The target is a putative pre-16S rRNA nuclease from Verrucomicrobiota. The site is mostly a loop with both hydrophobic and acidic side chains, bordered by a strand and helices.

Target sequence: MNYLGIDWGEKRIGLAFADEIGIAMPLQAAVAASKKERMRHIAEMITQRRAQELVVGYPLNMDGSIGFKAKEVDVFIEELEKRFRLPIHRVDERLSSHSVEQGLRGQKKKPTRQSGEIDSRAAALILQDFIEERSIRSGL

Starting minibinder, 93 residues: SPMARELLDLHARYLRKLREFLERRVAEARAGGEGGVEADERFIAKVRAAERRLREVRAAFTREELERLLRHLEEVNAAYPALGEQIDMLRAL

Co-folded model of the target and the binder:
């Protein structure tokens, strides 16, 4: 199963990929200035990597409620559904490996994020969590 | 460097998982009495060669050893292209 992992942001979209080996790898982030060009970048990755399912980080509030950011992600997911017609999975980001790693480092994101490398590493952690969770469920 | 170590660690994890996946597939085919595992066995040997080169780069990080590793990774990437961008990042070191 080929997965594309996505960490959506208003200006930068982090991307990651995994094949059946199940190790999530960061890809070049979609950092073009326009939303249209960022979506085209995603389309190119789906085609080039033959992605079969999409995995999107879902930023719930810490109390589990749907906040403003999660609603923005829902709008983005609707656009993905219209354009690609692939299965799309939401991954709860509250206690993810990404969230835990940020807390353990004890620092906010570094000031230089123009390339989107941090965002794509976040997408890889989100995708890795999904793959591992799906593996556990299948073992049942 | 820290960046080089991180990239090498990512490749090591992928290669190990790939080798284990292929070894499991061969074992299952043999347990079921299936023939035709020779291609997988040859590819396992390529993955093991890449793992050995990776250990050599870790022991003595030189451009020459890195280029040897890259050639092996390209062979793996032809069949399992998940590492493509990470290979490009290694090349740029």
């Amino acid at each position: 199963m080929n997965y594309l992992g996505i960490d959506w942001g208003e200006k930068r979209i982090g991307l990651a990929f995994a094949d059946e080996i199940g190790i999530a790898m960061p890809l070049q982030a979609a950092v073009a200035a326009s939303k249209k060009e960022r979506m085209r970048h995603i389309a190119e990755m789906i085609t080039q990597r033959r992605a079969q399912e999409l995995v999107v980080g879902y930023p719930l509030n810490m109390d589990g409620s749907i906040g403003f950011k999660a609603k923005e992600v829902d709008v983005f997911i609707e656009e993905l559904e219209k354009r690609f017609r692939l299965p799309i999975h939401r991954v709860d980001e509250r206690l993810s490996s990404h969230s835990v790693e940020q807390g353990l480092r004890g620092q906010k994101k570094k000031p230089t994020r123009q390339s989107g490398e941090i965002d794509s590493r976040a997408a890889a952690l989100i995708l890795q969590d999904f793959i591992e969770e799906r593996s556990i469920r299948s073992g049942l | 460097s820290p960046m080089a170590r991180e990239l090498l660690d990512l490749h090591a994890r992928y290669l190990r998982k790939l080798r284990e996946f292929l070894e499991r597939r061969v074992a299952e085919a043999r347990a079921g009495g299936e023939g035709g595992v020779e291609a997988d066995e040859r590819f396992i040997a390529k993955v093991r060669a890449a793992e050995r080169r990776l250990r050599e780069v870790r022991a003595a990080f030189t451009r020459e050893e890195l280029e040897r590793l890259l050639r092996h990774l390209e062979e793996v990437n032809a069949a399992y292209p998940a590492l493509g961008e990470q290979i490009d990042m290694l090349r740029a070191l």

None of these binders was made or assayed, so all structures and outcomes are computed predictions.

The target loop runs from Asp19 to Gln28. At the start, binder helix 1 lay against it, with Tyr14 hydrogen-bonding to target Asp19 and resting against Ile21, Ile23 and Met25. Binder Leu10 met target Met25, Lys17 met target Ile23, and Leu18 and Phe21 met target Ile21, while binder Glu6 formed a salt bridge with target Arg121. A second binder segment, Tyr80 to Gln86, ran from a loop into helix 4 and reached the same target loop, plus target Phe17 and Arg49. Each design was built on and compared with the reference, meaning the best design so far.

K17R/Y80R/L83F/Q86R was computed to be strongly unfavorable. No reliable binding geometry emerged. The replaced residues had touched target Ile23, Ile21 and Met25, so three arginines may have brought too much charge to a greasy surface, though no single mutation can be blamed.

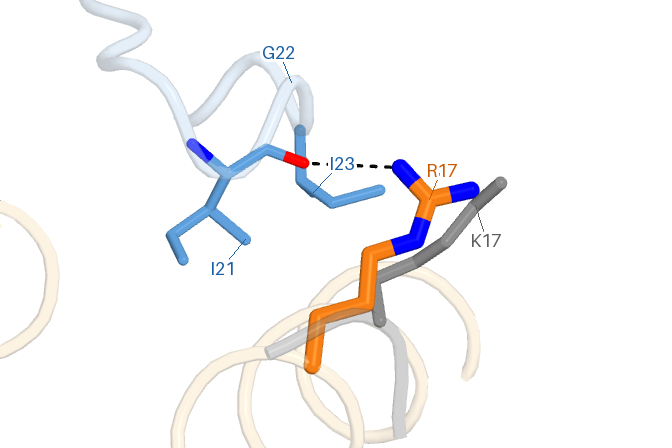
K17R beside target Ile21, Gly22 and Ile23, with the old side chain gray, the new one orange and target residues blue. Only one of the repeated predictions is pictured each time, with dashes for its possible hydrogen bonds; some don't hold up in repeat predictions, and the text doesn't count them.

A82V/Q86W also came out as highly unfavorable, with no dependable placement of the binder. Its Ala82 had sat against target Phe17, and its Gln86 had touched target Met25 and hydrogen-bonded to the Pro26 backbone. Added bulk or loss of that bond could be responsible.

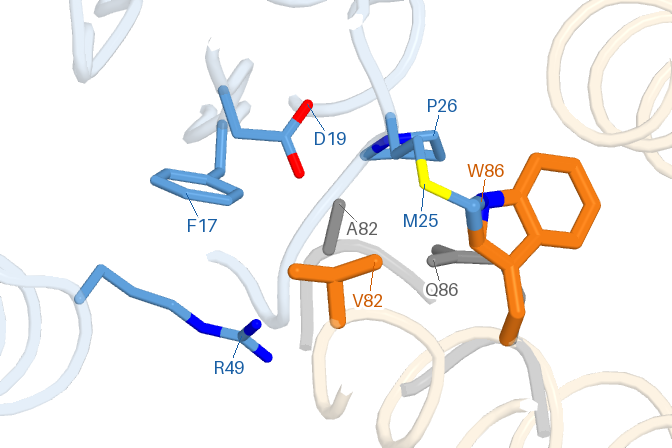
Q86W and A82V near target Phe17, Met25 and Pro26.

Y14N alone was computed to be very unfavorable. The complex could no longer be modelled with confidence. Asparagine can form hydrogen bonds, but it is probably too short to reach target Asp19 as tyrosine did, and it has no ring to cover target Ile21, Ile23 and Met25.

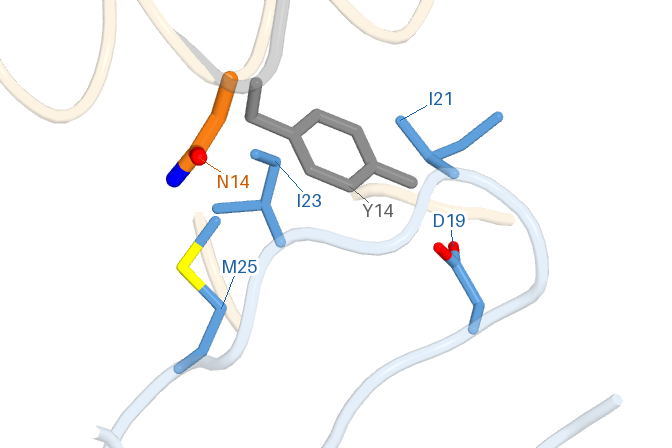
Y14N laid onto the reference pose, with target Asp19, Ile21, Ile23 and Met25.

The prediction for E23Q/A39E was favorable, and this design became the reference. These binder positions, in helices 1 and 2, had no persistent contact with the target before or after, so the contacts do not explain the gain.

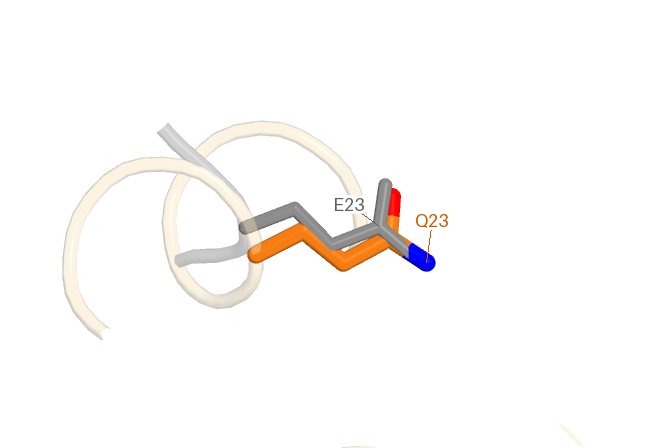
E23Q on the binder, with no target residue near enough to draw.

E6Y/R13Q/F21Y/P81Y was computed to be unfavorable. Binder Tyr6 lay against target Pro26 and Arg121 but gave up the salt bridge. Binder Tyr21 lost hold of target Glu20 and Ile21, Tyr81 lacked the proline's backbone hydrogen bond to target Arg49, and Leu83 left target Met25. New packing by binder Gln13 on target Ile23 and binder Leu7 on target Pro26 apparently did not compensate.

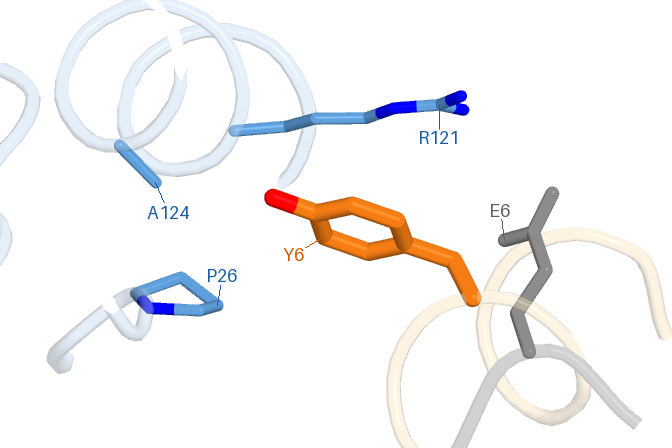
E6Y beside target Pro26, Arg121 and Ala124.

For F21M/L83N, the computed effect was strongly unfavorable. Binder Met21 kept target Ile21 but lost Glu20, and Asn83 in the binder loop only grazed target Met25. Binder Arg13 gained packing with target Ile23, and Ala82 a backbone hydrogen bond to target Arg49. A short polar amide is a poor partner for methionine, which may account for part of the loss.

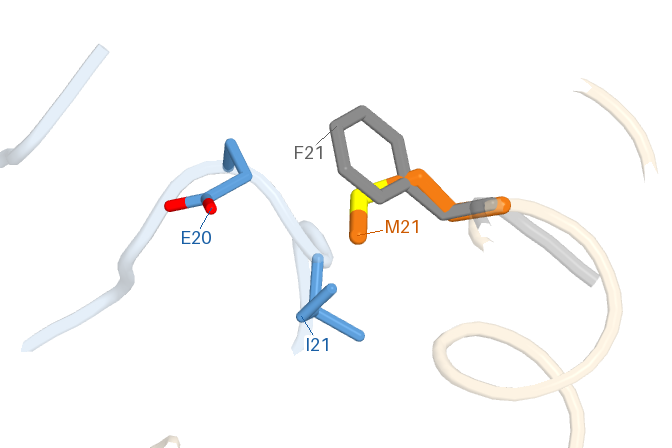
F21M next to target Glu20 and Ile21.

E6F/Y14L was predicted to be highly unfavorable and gave no trustworthy pose. Phenylalanine cannot form a salt bridge with target Arg121, and a leucine side chain cannot hydrogen-bond to target Asp19, so helix 1 presumably lost two polar anchors together.

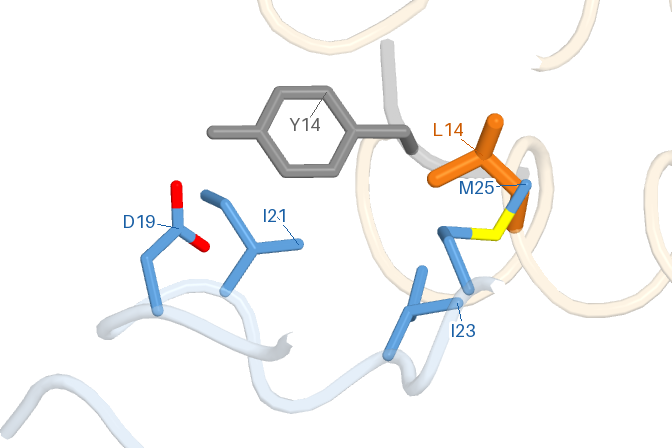
Y14L among target Asp19, Ile21, Ile23 and Met25.

L10F/Y14L was likewise computed to be very unfavorable, leaving the binder's position uncertain. Binder Glu6 was intact this time, which cast suspicion on the missing tyrosine, although a ring replacing binder Leu10 might also have crowded target Met25.

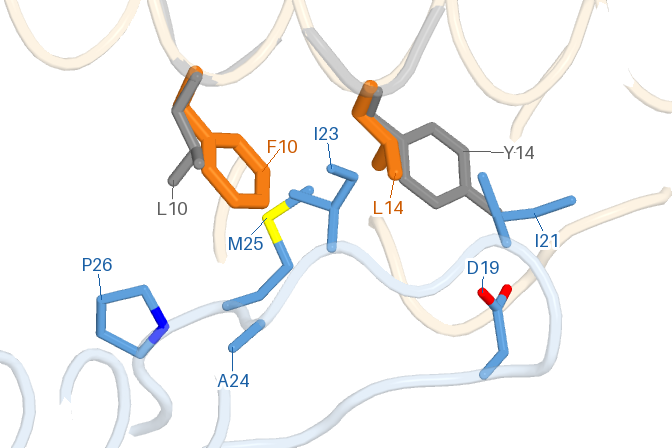
Y14L and L10F laid onto the reference pose, near target Asp19, Ile21, Ile23 and Met25.

On its own, L10Y had a large unfavorable effect in the prediction. The tyrosine kept the leucine's contact with target Met25 and added Pro26, so lost contacts were not the explanation. Perhaps a rigid ring with a polar tip fitted this spot less well than an aliphatic chain.

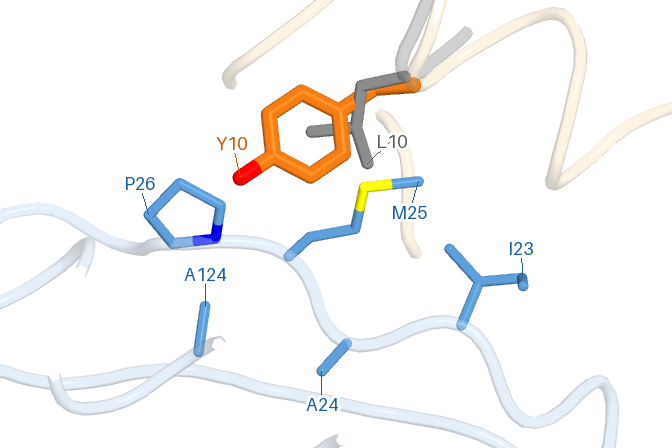
L10Y near target Ile23, Ala24, Met25 and Pro26.

L83M was computed to be favorable and was carried forward. The leucine in this binder loop had packed against target Met25, whereas the methionine only brushed it. An unbranched, flexible chain may have sat more comfortably here, but the contacts offered no clear reason.

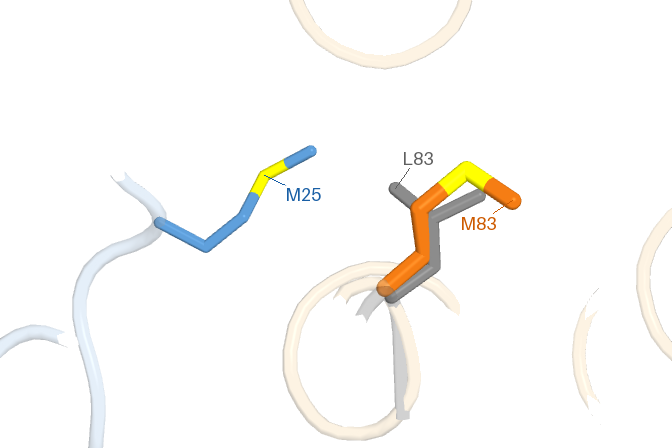
L83M beside target Met25.

L10M/A82R/E85Q/M89S came out as strongly unfavorable, without a convincing bound arrangement. The first three positions had contacted target Met25, Phe17 and Leu27 respectively, while binder Met89 had no stable partner. One possible problem was a long cation replacing alanine near target Arg49.

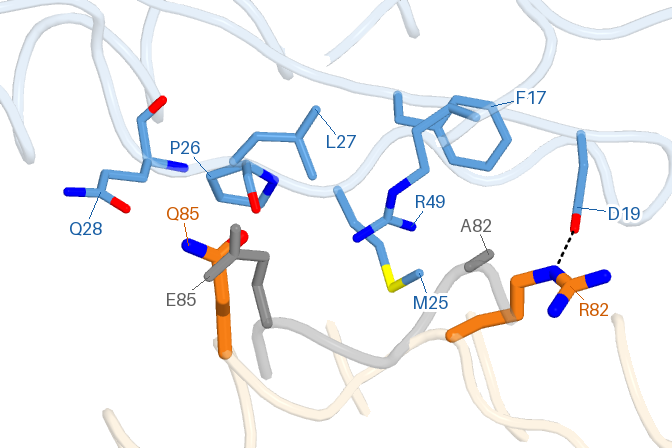
A82R and E85Q near target Phe17, Leu27, Gln28 and Arg49.

H11I/K17R/F21T/A79R was computed to be favorable, and all four mutations entered the reference. Binder Arg17 spanned target Ile21 and Ile23, where lysine had reached only Ile23. The smaller binder Thr21 kept target Ile21 but released Glu20, which now formed a salt bridge with binder Arg25, possibly because removing the ring made room. Binder Leu10 also gained target Pro26, and Met83 settled against target Met25. Binder positions 11 and 79 still made no lasting contact. The credit cannot be divided, but K17R, part of the unfavorable first design, was evidently acceptable in this setting.

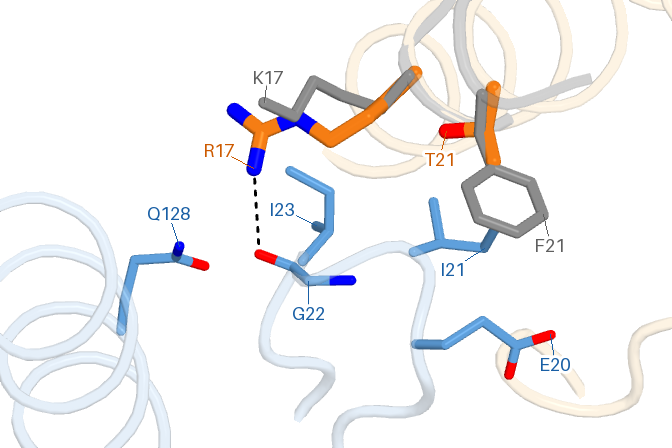
K17R and F21T by target Glu20, Ile21 and Ile23.

With L10Y/A29R/V76A/M83G, the prediction was highly unfavorable. The binder shifted, its Tyr10 meeting target Ile23, Ala24 and Met25 while Gly83 offered no side chain to target Met25. Binder Glu85 and Met89 picked up target Phe17 and Met25, but binder Tyr14, Thr21 and Arg25 lost target Met25, Ile21 and Glu20 respectively. Binder positions 29 and 76 stayed off the interface. L10Y, already unfavorable alone, was a likely contributor.

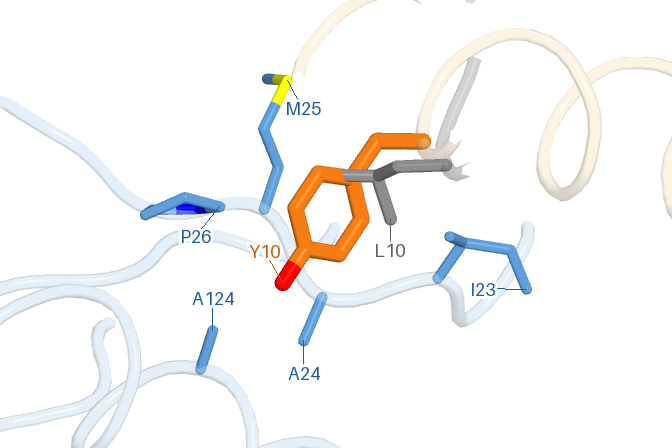
L10Y with target Ile23, Ala24, Met25 and Pro26.

R13K was computed to be roughly neutral and was not kept. Lysine in helix 1 leaned on target Ile23, which arginine had only skimmed, but exchanging one long cation for another brought no clear benefit.

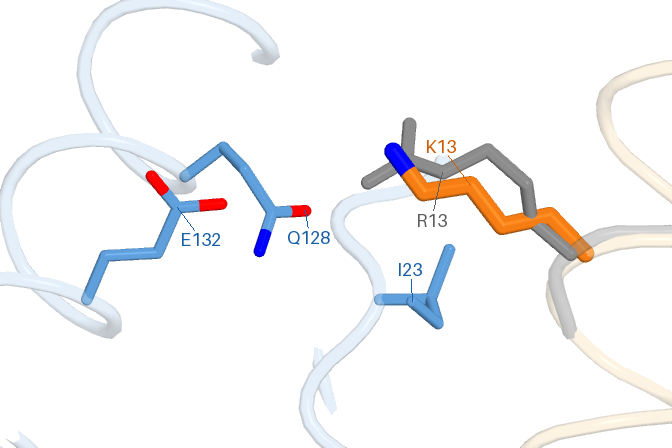
R13K near target Ile23, Gln128 and Glu132.

A82E/E85Y/Q86F/M89K was predicted to be very unfavorable. Locally it looked attractive: binder Glu82 formed a salt bridge with target Arg49, and Tyr85 spread over target Met25, Pro26 and Leu27, supplying the hydrogen bond to the Pro26 backbone that binder Phe86 lacked. Helix 1 gained contact with target Ile23 through Leu10 and a salt bridge to target Glu132 through Arg17. However, binder Leu10, Tyr14 and Thr21 lost target Pro26, Met25 and Ile21 respectively, suggesting that this central packing mattered more than the additions.

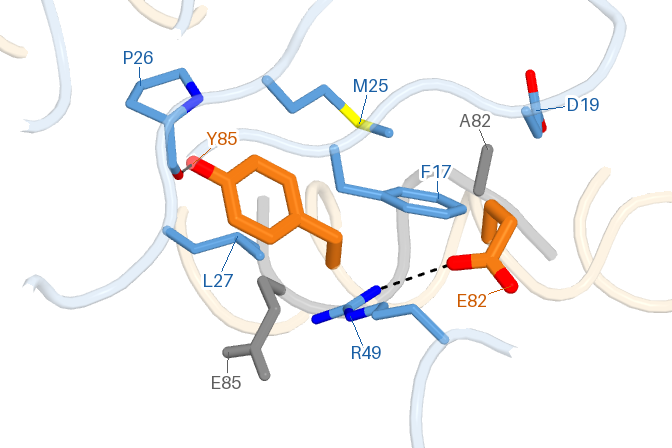
E85Y and A82E, with the old binder laid onto the new pose, near target Phe17, Pro26, Leu27 and Arg49.

The computed effect of A82N/M89R was unfavorable. Binder Asn82 kept target Phe17 and added Asp19, while Arg89, like the methionine before it, scarcely reached target Glu117. Binder Met83 came away from target Met25, perhaps because its larger neighbor nudged the loop.

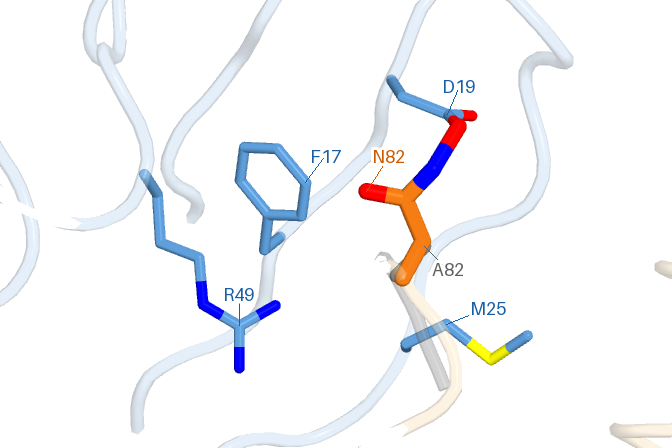
A82N among target Phe17, Asp19, Met25 and Arg49.

L18E/A82E/Q86I/M89R was computed to be strongly unfavorable, and no reliable complex resulted. Binder Leu18 had covered target Ile21, so glutamate there would put charge against a hydrocarbon next to acidic target residues. Isoleucine at binder position 86 also lacked the glutamine's amide for bonding to the target Pro26 backbone. Either could have contributed.

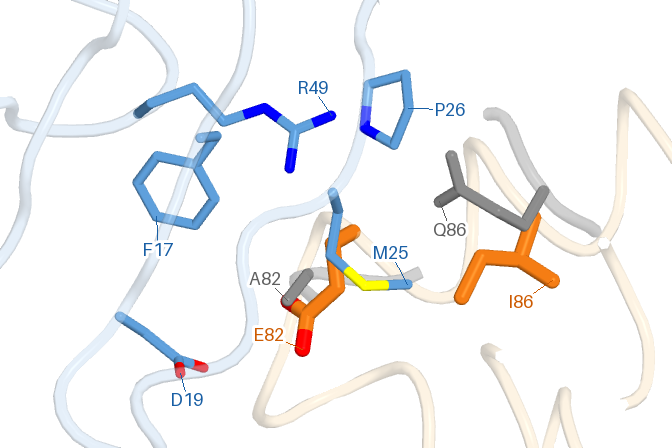
A82E and Q86I laid onto the reference pose, near target Phe17, Met25, Pro26 and Arg49.

L10I made essentially no computed difference, and the reference stood. Isoleucine touched target Met25 and Pro26 just as leucine had, consistent with a spot suited to a medium aliphatic side chain.

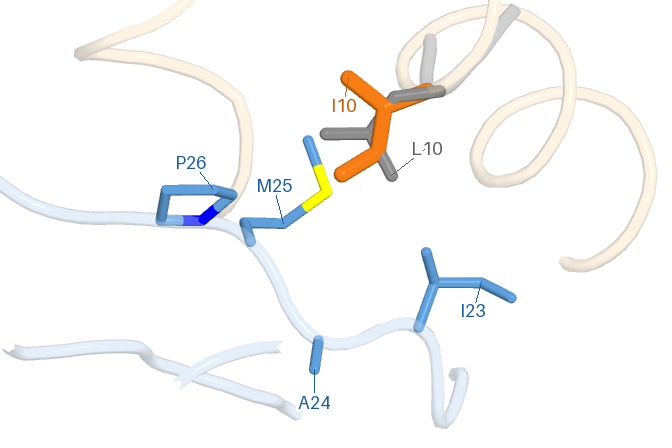
L10I beside target Met25 and Pro26.

The best design overall carried H11I/K17R/F21T/E23Q/A39E/A79R/L83M. It was computed to be far more favorable than the start, with a confidently predicted interface.

Final sequence: SPMARELLDLIARYLRRLRETLQRRVAEARAGGEGGVEEDERFIAKVRAAERRLREVRAAFTREELERLLRHLEEVNARYPAMGEQIDMLRAL

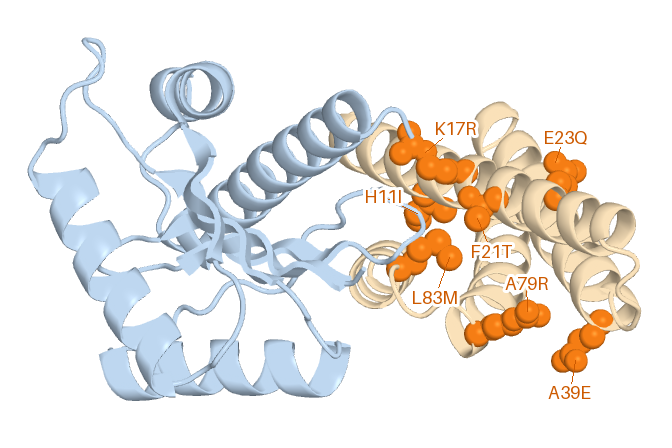
The whole final complex, with the target pale blue, the binder pale orange and side chains that differ from the start as orange spheres.

The predictions favor a binder that covers target Ile21, Ile23, Met25 and Pro26 while satisfying the polar groups around them. On binder helix 1, that means Tyr14 for both packing and the hydrogen bond to target Asp19, leucine or isoleucine at 10, and Arg17, Leu18 and Thr21 around target Ile21. Salt bridges flank this patch, from binder Glu6 to target Arg121 and from binder Arg25 to target Glu20. In the binder's second segment, they favor Tyr80 against target Ile21, the Pro81 backbone bonded to target Arg49, a small Ala82 against target Phe17, methionine at 83 by target Met25, Glu85 along target Leu27, and Gln86 bonded to the target Pro26 backbone.

They disfavor replacing binder Tyr14 with a shorter side chain or putting an aromatic ring at 10. Enlarging binder position 82, placing asparagine or glycine at 83, and replacing Glu6 or Gln86 also look best avoided, though those mutations appeared only in combinations. Extra contacts were not predicted to help when they came at the cost of the central packing on the target loop.